# Side-chain changes in a minibinder against UbiB

The target was the ubiquinone biosynthesis protein UbiB from Xanthomonadales, and the sequence used may represent a single domain. The site considered here lay on its helices.

Target sequence: MTASTCPTDIQRLLRVNHSGEFGAIGIYQAQRLLARLTWPQGVTLVDEMLQHERGHLARFGDLLVRRGIRSCYALPLWRLGGWLLGALTGLFGRRGILLCTFSVESTVLHHLAEQRGQLAGRDEEFVALIADIEHEERAHRDHGLAYAATPNLPLRAIDALARTATKFAIRLSLRF

Starting minibinder, 64 residues: NDDELEIFFDMLLFALAYFAYEQGIPGGKKFFTAVSLKVADQAKKKGNDKLRDAVIDILEEALA

Co-folded model of the target and the binder:
């Protein structure tokens, strides 16, 4: 399947997923840096999640290249936005990092499930790739599961910020 | 209080300066170095030796 034969809506979904992994890398890079200051015991876990997201980026990027589809014009903004979110959440140590991961990955998983429904019977290569990535994203989300029902105000603010920023970035990237 | 807020913004500035250095922005190395030394000095003045040492370790590793 090439750009000349790939429907425009499928091209946009692939571009969004690729861009999202670029943003996730930014989040985990900032969190890895700040975890050395706020949660040294968690640096290895954050680094592991970062390496998984780098793998996801490479897989979506390869699919873009093989199909001749351009990447998102706003990749630097995804990286910067990810770094800002990761830095703000990383300042709150384990709680901020793991809740941010839960909130972002939950939002991404919801959109990936919608994409699988849209792509079924139309693009089985892309569906298979999404399914593989969903497995690792669920594992990342589950590290923060205990904080999902957290009652205190700072964690609620982190959850709202992470979810809103992720939704906004997805919608913006569908336009570019 | 004011000291906690100041440390919060110092660490945020440290993260942004690290980003500027990592991205290769002109002057980013000089900026990151200056910010790191200032944040470490502020941490030392407040008796936060763990923060001071972590900031200096990160600076030294990045510049190696």

All structures and effects on binding were computed, and none was measured. Each trial changed the best design so far, called the parent. The starting design could not be placed reliably on the target.

## The middle of binder helix 1

Trial 1 made the change A15I in helix 1, where Ala15 had no assignable contacts. The prediction was that a binder given this change would bind the target worse. Its placement remained uncertain, so contacts could not explain the result, and the change was dropped.

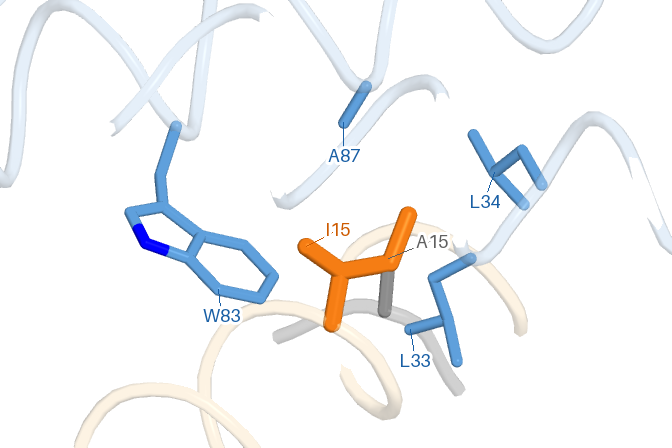
A15I, with the old binder side chain in gray, the new one in orange, and target Leu33, Leu34, Trp83 and Ala87 in blue. Dashes in these pictures mark polar contacts in a single prediction; the text goes by what most predictions agree on, which may be fewer bonds.

Trial 2, F19Y, added a hydroxyl to Phe19, one turn along the helix and likewise without defined contacts. The computed verdict was a gain, and this design became the parent. The binder now adopted a well-defined position, with Tyr19 against target Leu80 and Trp83. Tyrosine may have suited the spot by keeping an aromatic face while offering a polar tip to solvent, although no hydrogen bond to the target explained its advantage.

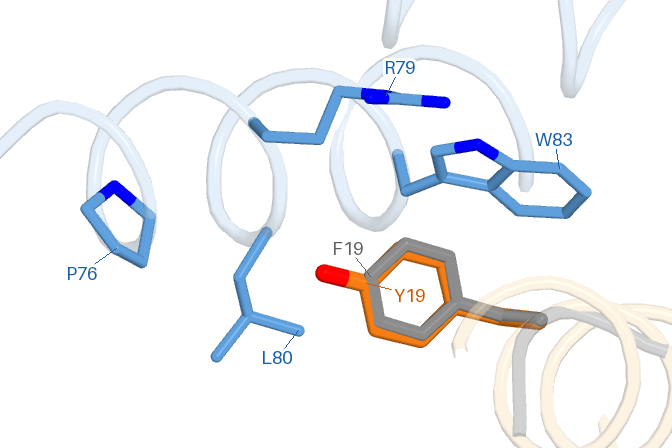
F19Y with target Pro76, Arg79, Leu80 and Trp83.

In trial 3, Y19I replaced the ring lying against target Leu80 and Trp83 with a branched aliphatic group. This was predicted to be a large setback. The complex lost its defined arrangement, perhaps because isoleucine was too short to cover the same surface.

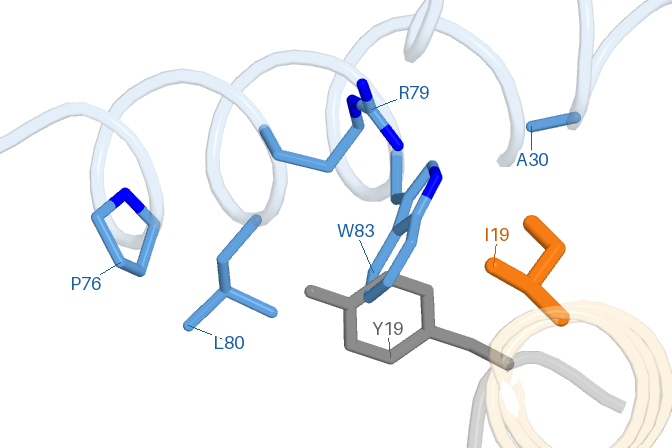
Y19I with target Pro76, Arg79, Leu80 and Trp83.

## The surface around target Leu33, Leu34 and Arg36

Trial 4 tested I58L in helix 3, where Ile58 rested against target Leu33 and Arg36. The resulting binder was a far weaker predicted hit than the parent and had no reliable placement. Because the two side chains are isomers of similar hydrophobicity, the result suggested that the position of the branch mattered, either at the interface or within the binder's fold.

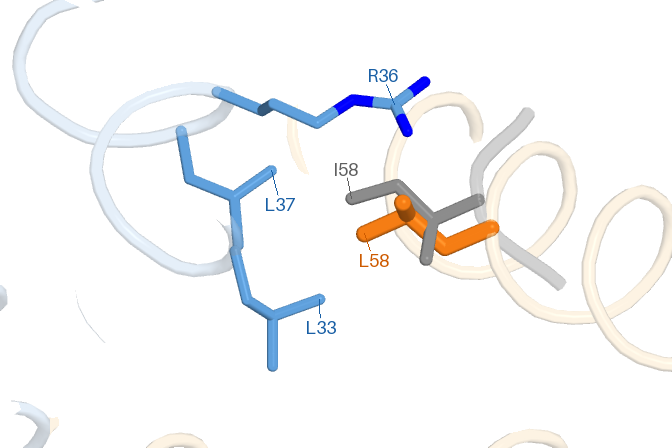
I58L with target Leu33, Arg36 and Leu37.

Trial 5 introduced Y18I in helix 1, where Tyr18 bridged target Leu33 and Trp83. With the change in place, modelled binding fell sharply. No new contacts could be assigned. A long, flat ring could plausibly reach both target residues where the compact isoleucine could not.

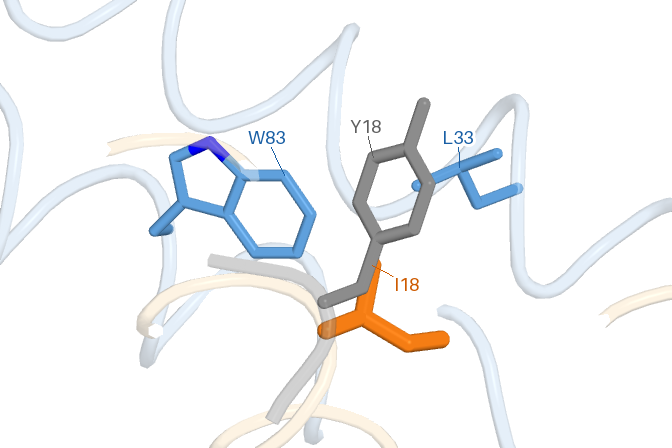
Y18I with target Leu33 and Trp83.

In trial 6, E61L put a hydrophobic residue in place of Glu61, which formed a salt bridge from helix 3 to target Arg36. The modelled complex seemed much more loosely bound, and its geometry became uncertain. Leucine cannot pair with a positively charged guanidinium group, so loss of the salt bridge was the likely cause.

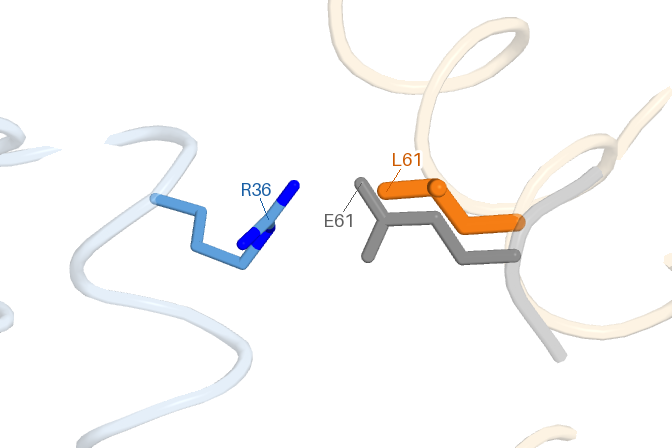
E61L with target Arg36.

Trial 7, A15Y, placed an aromatic ring where the small Ala15 of helix 1 touched target Leu34. Given this change, the binder was expected to bind far worse than the parent. It no longer settled into a dependable position. Together with the earlier isoleucine result, this suggested that position 15 had little room for bulk.

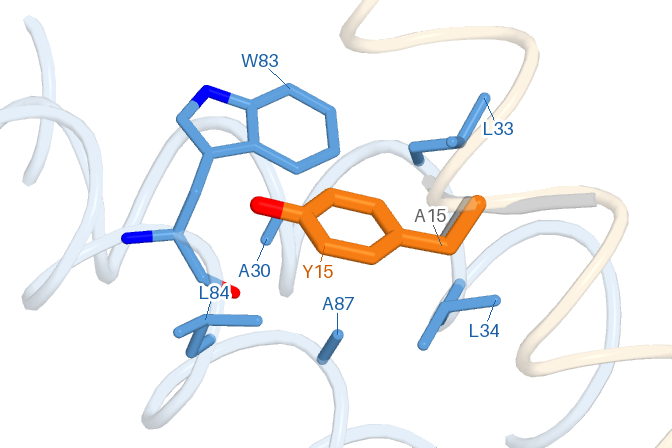
A15Y, laid onto the parent's pose, with target Ala30, Leu33, Leu34, Trp83, Leu84 and Ala87.

Trial 8 returned to Glu61, the charge partner of target Arg36, with E61V. The computed verdict was a loss, and no trustworthy arrangement emerged. Two differently shaped nonpolar residues had now fallen short of glutamate, which strengthened the inference that the carboxylate mattered.

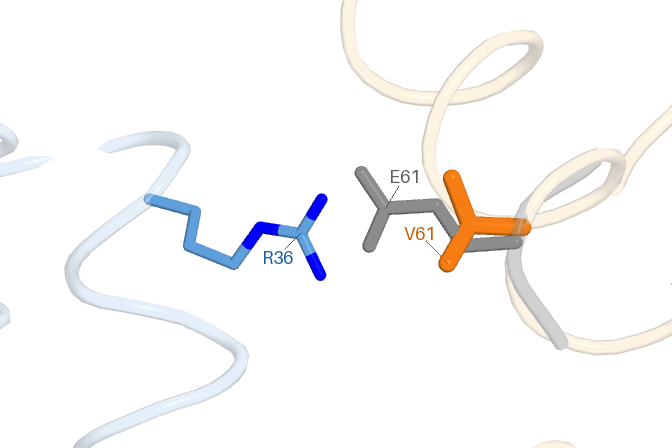
E61V with target Arg36.

In trial 9, Y18V substituted valine for the tyrosine spanning target Leu33 and Trp83. The prediction marked it as a major setback, with the binder's position unresolved. Valine, like isoleucine, is short, branched at the beta carbon and not aromatic, so hydrophobicity alone appeared insufficient at position 18.

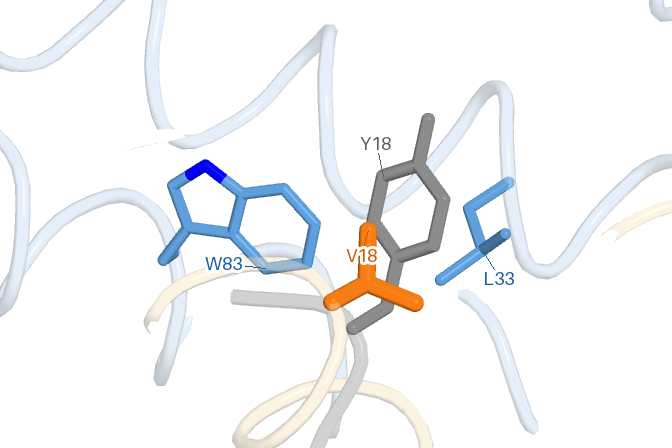
Y18V with target Leu33 and Trp83.

## Contacts with target Leu37

Trial 10 made F14I in helix 1, where Phe14 lay across target Leu33 and Leu37. This binder was predicted to be a weaker hit than the parent, and its contacts could not be established. The broad phenyl ring probably covered the two leucines more fully than isoleucine could.

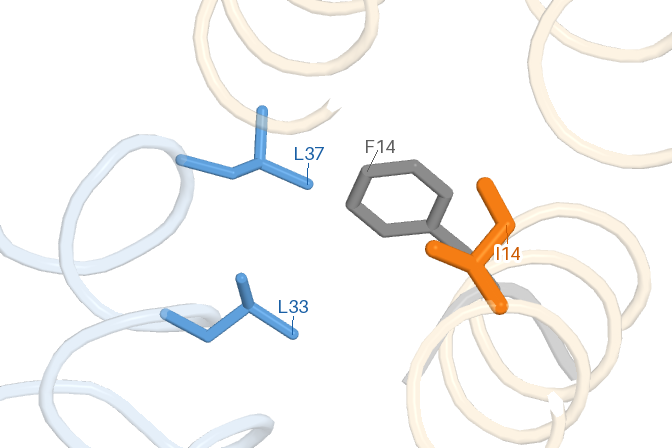
F14I with target Leu33 and Leu37.

Trial 11, V55N, introduced a polar amide in helix 3, where Val55 met target Leu37. With it in place, predicted binding stayed about level. Asn55 only grazed that leucine, while binder Ile58 gained a contact with it and binder Met11 lost one with target Thr38. The shift at Ile58 may have offset the losses. The change was not kept, so the parent still carried F19Y alone.

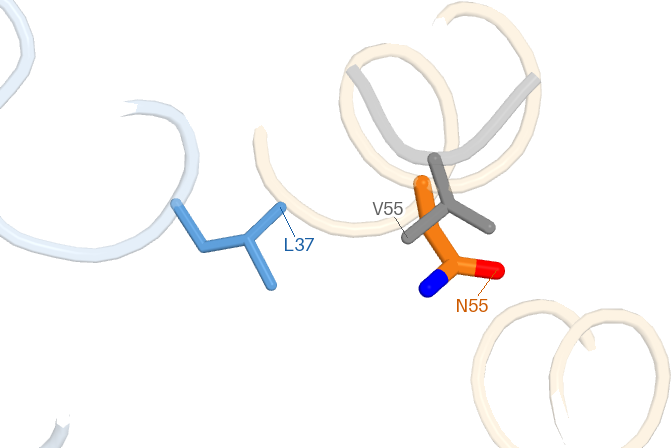
V55N with target Leu37.

## The region around target Trp83

Trial 12 tested Y19M, exchanging the ring against target Leu80 and Trp83 for a flexible thioether chain. The modelled complex seemed more loosely bound and lacked a clear geometry. Tyrosine had now outperformed phenylalanine, isoleucine and methionine, suggesting that the position favored the combination of a rigid ring and a hydroxyl.

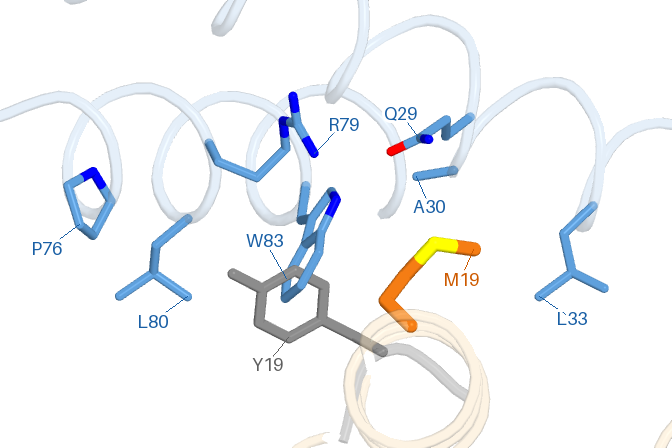
Y19M with target residues including Pro76, Arg79, Leu80 and Trp83.

In trial 13, A15S added a hydroxyl to the alanine touching target Leu34. A binder given this change was predicted to bind better, and it became the parent. Ser15 retained the Leu34 contact, and its backbone formed a hydrogen bond to target Trp83. Serine was presumably small enough to fit where isoleucine and tyrosine were not. Since the new bond involved the main chain, the hydroxyl may have helped indirectly, by adjusting how the helix sat.

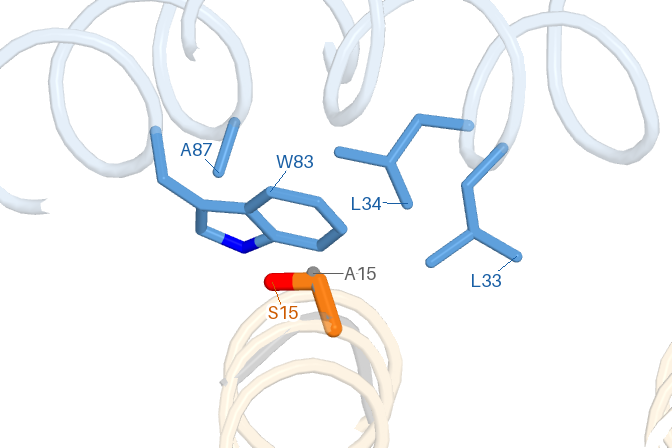
A15S with target Leu33, Leu34, Trp83 and Ala87.

## Target Leu91 and Phe92, and positions across the binder helices

Trial 14 made F8R near the start of helix 1, where Phe8 leaned against target Leu91 and Phe92. The computed verdict was a large gain, and F8R joined A15S and F19Y in the parent. Arg8 kept both contacts and added a hydrogen bond to the backbone of target Leu91. Its long aliphatic stem probably stood in for the ring, while its guanidinium group could donate to a main-chain carbonyl. Even a hydrophobic target residue can thus offer a polar partner.

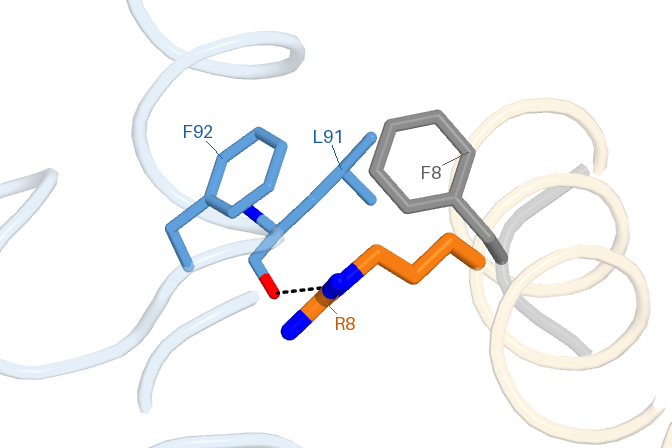
F8R with target Leu91 and Phe92.

Trial 15, T33V, swapped a hydroxyl for a methyl group in helix 2, where binder Thr33 had no persistent contact with the target. It was predicted to be a wash and was not retained. Val33 also made no lasting contact, which probably explained the result. Binder Phe14 lost its contact with target Leu33, at no evident net cost.

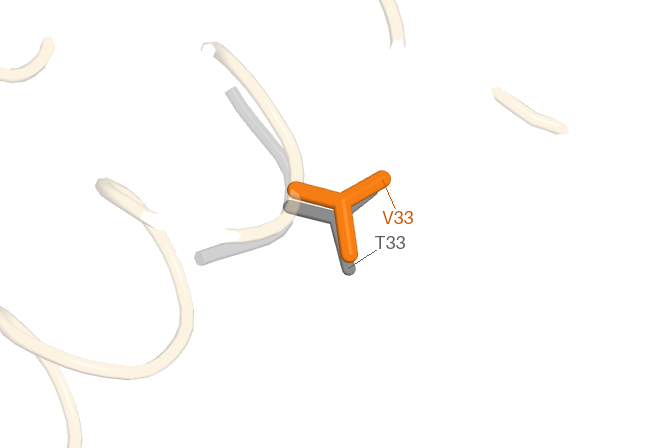
T33V, with no target residue near enough to be drawn.

Trial 16 introduced F9R at Phe9, a helix 1 residue that did not consistently touch the target. The binder was a comparable predicted hit to the parent, which remained in place. Arg9 found no regular partner either. Adjacent residues point about 100 degrees apart around a helix, so the benefit of the same substitution at position 8 likely came from its local contacts rather than from added positive charge.

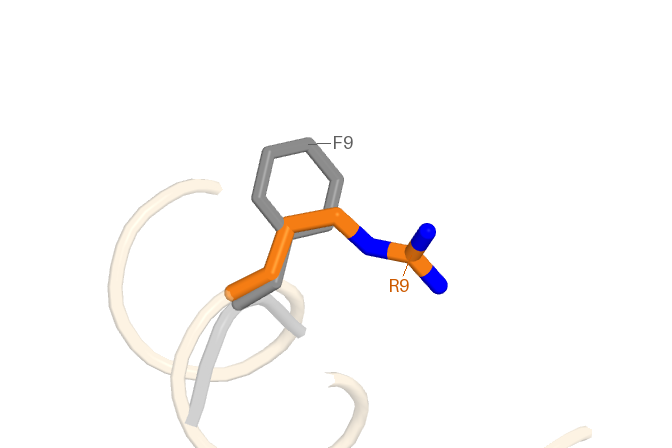
F9R, with no target residue within drawing range.

In trial 17, E60K reversed the charge of Glu60 in helix 3, which had no stable target partner. With the change in place, computed binding stayed about level, and the parent was kept. Lys60 did not engage the target either. Unlike its neighbor Glu61, this glutamate had no salt bridge with the target to lose, which probably accounted for the tolerance.

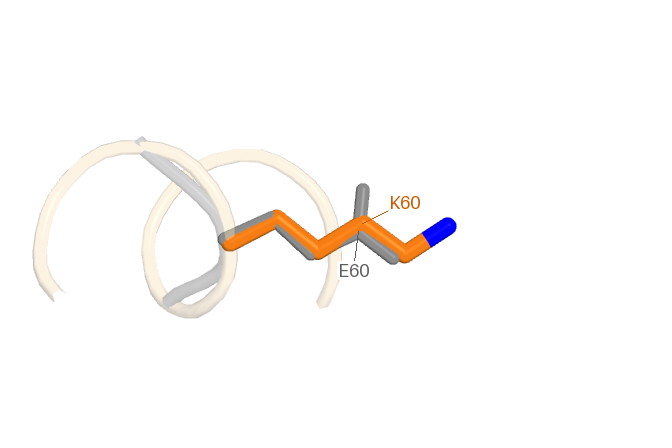
E60K, with no target residue close enough to show.

## The interface as a whole

The best design carried F8R, A15S and F19Y. It was predicted to bind far better than the starting design, through a well-defined modelled interface.

Final sequence: NDDELEIRFDMLLFSLAYYAYEQGIPGGKKFFTAVSLKVADQAKKKGNDKLRDAVIDILEEALA

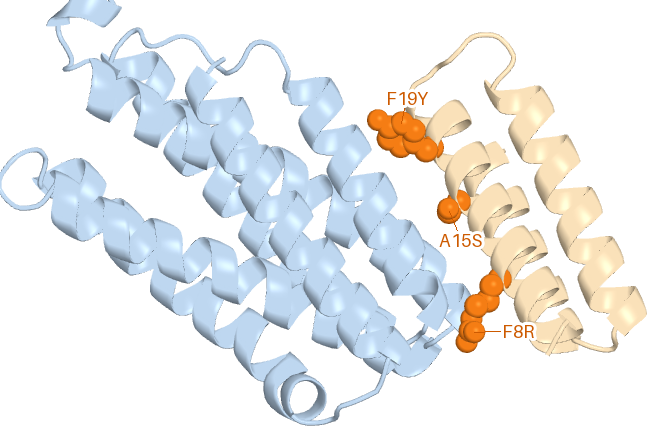
The whole final complex, with the target in pale blue, the binder in pale orange and the side chains changed from the start as orange spheres.

The predictions favored a binder that covered the target's leucine-rich surface and Trp83 with closely fitting side chains while supplying partners for its arginines. On binder helix 1, they favored aromatic residues at Phe14, Tyr18 and Tyr19, a small residue at position 15, preferably serine, and an arginine at position 8 able to combine nonpolar contact with a hydrogen bond to the target backbone. On helix 3, they favored isoleucine at position 58 and glutamate at position 61, opposite target Arg36.

Other binder residues contributed modelled contacts but were never varied. Met11 touched target Leu37, Thr38 and Leu91, Leu12 met target Leu88 and Leu91, and Leu51 lay against target Leu37. Binder Glu22 and Gln23 engaged target Arg79 through a salt bridge and a hydrogen bond, respectively.

The single changes tried at binder positions 9, 33, 55 and 60 made little predicted difference. The predictions argued against aliphatic replacements for the rings at positions 14, 18 and 19, bulky residues at 15, nonpolar residues at 61, and even the conservative exchange of isoleucine for leucine at 58.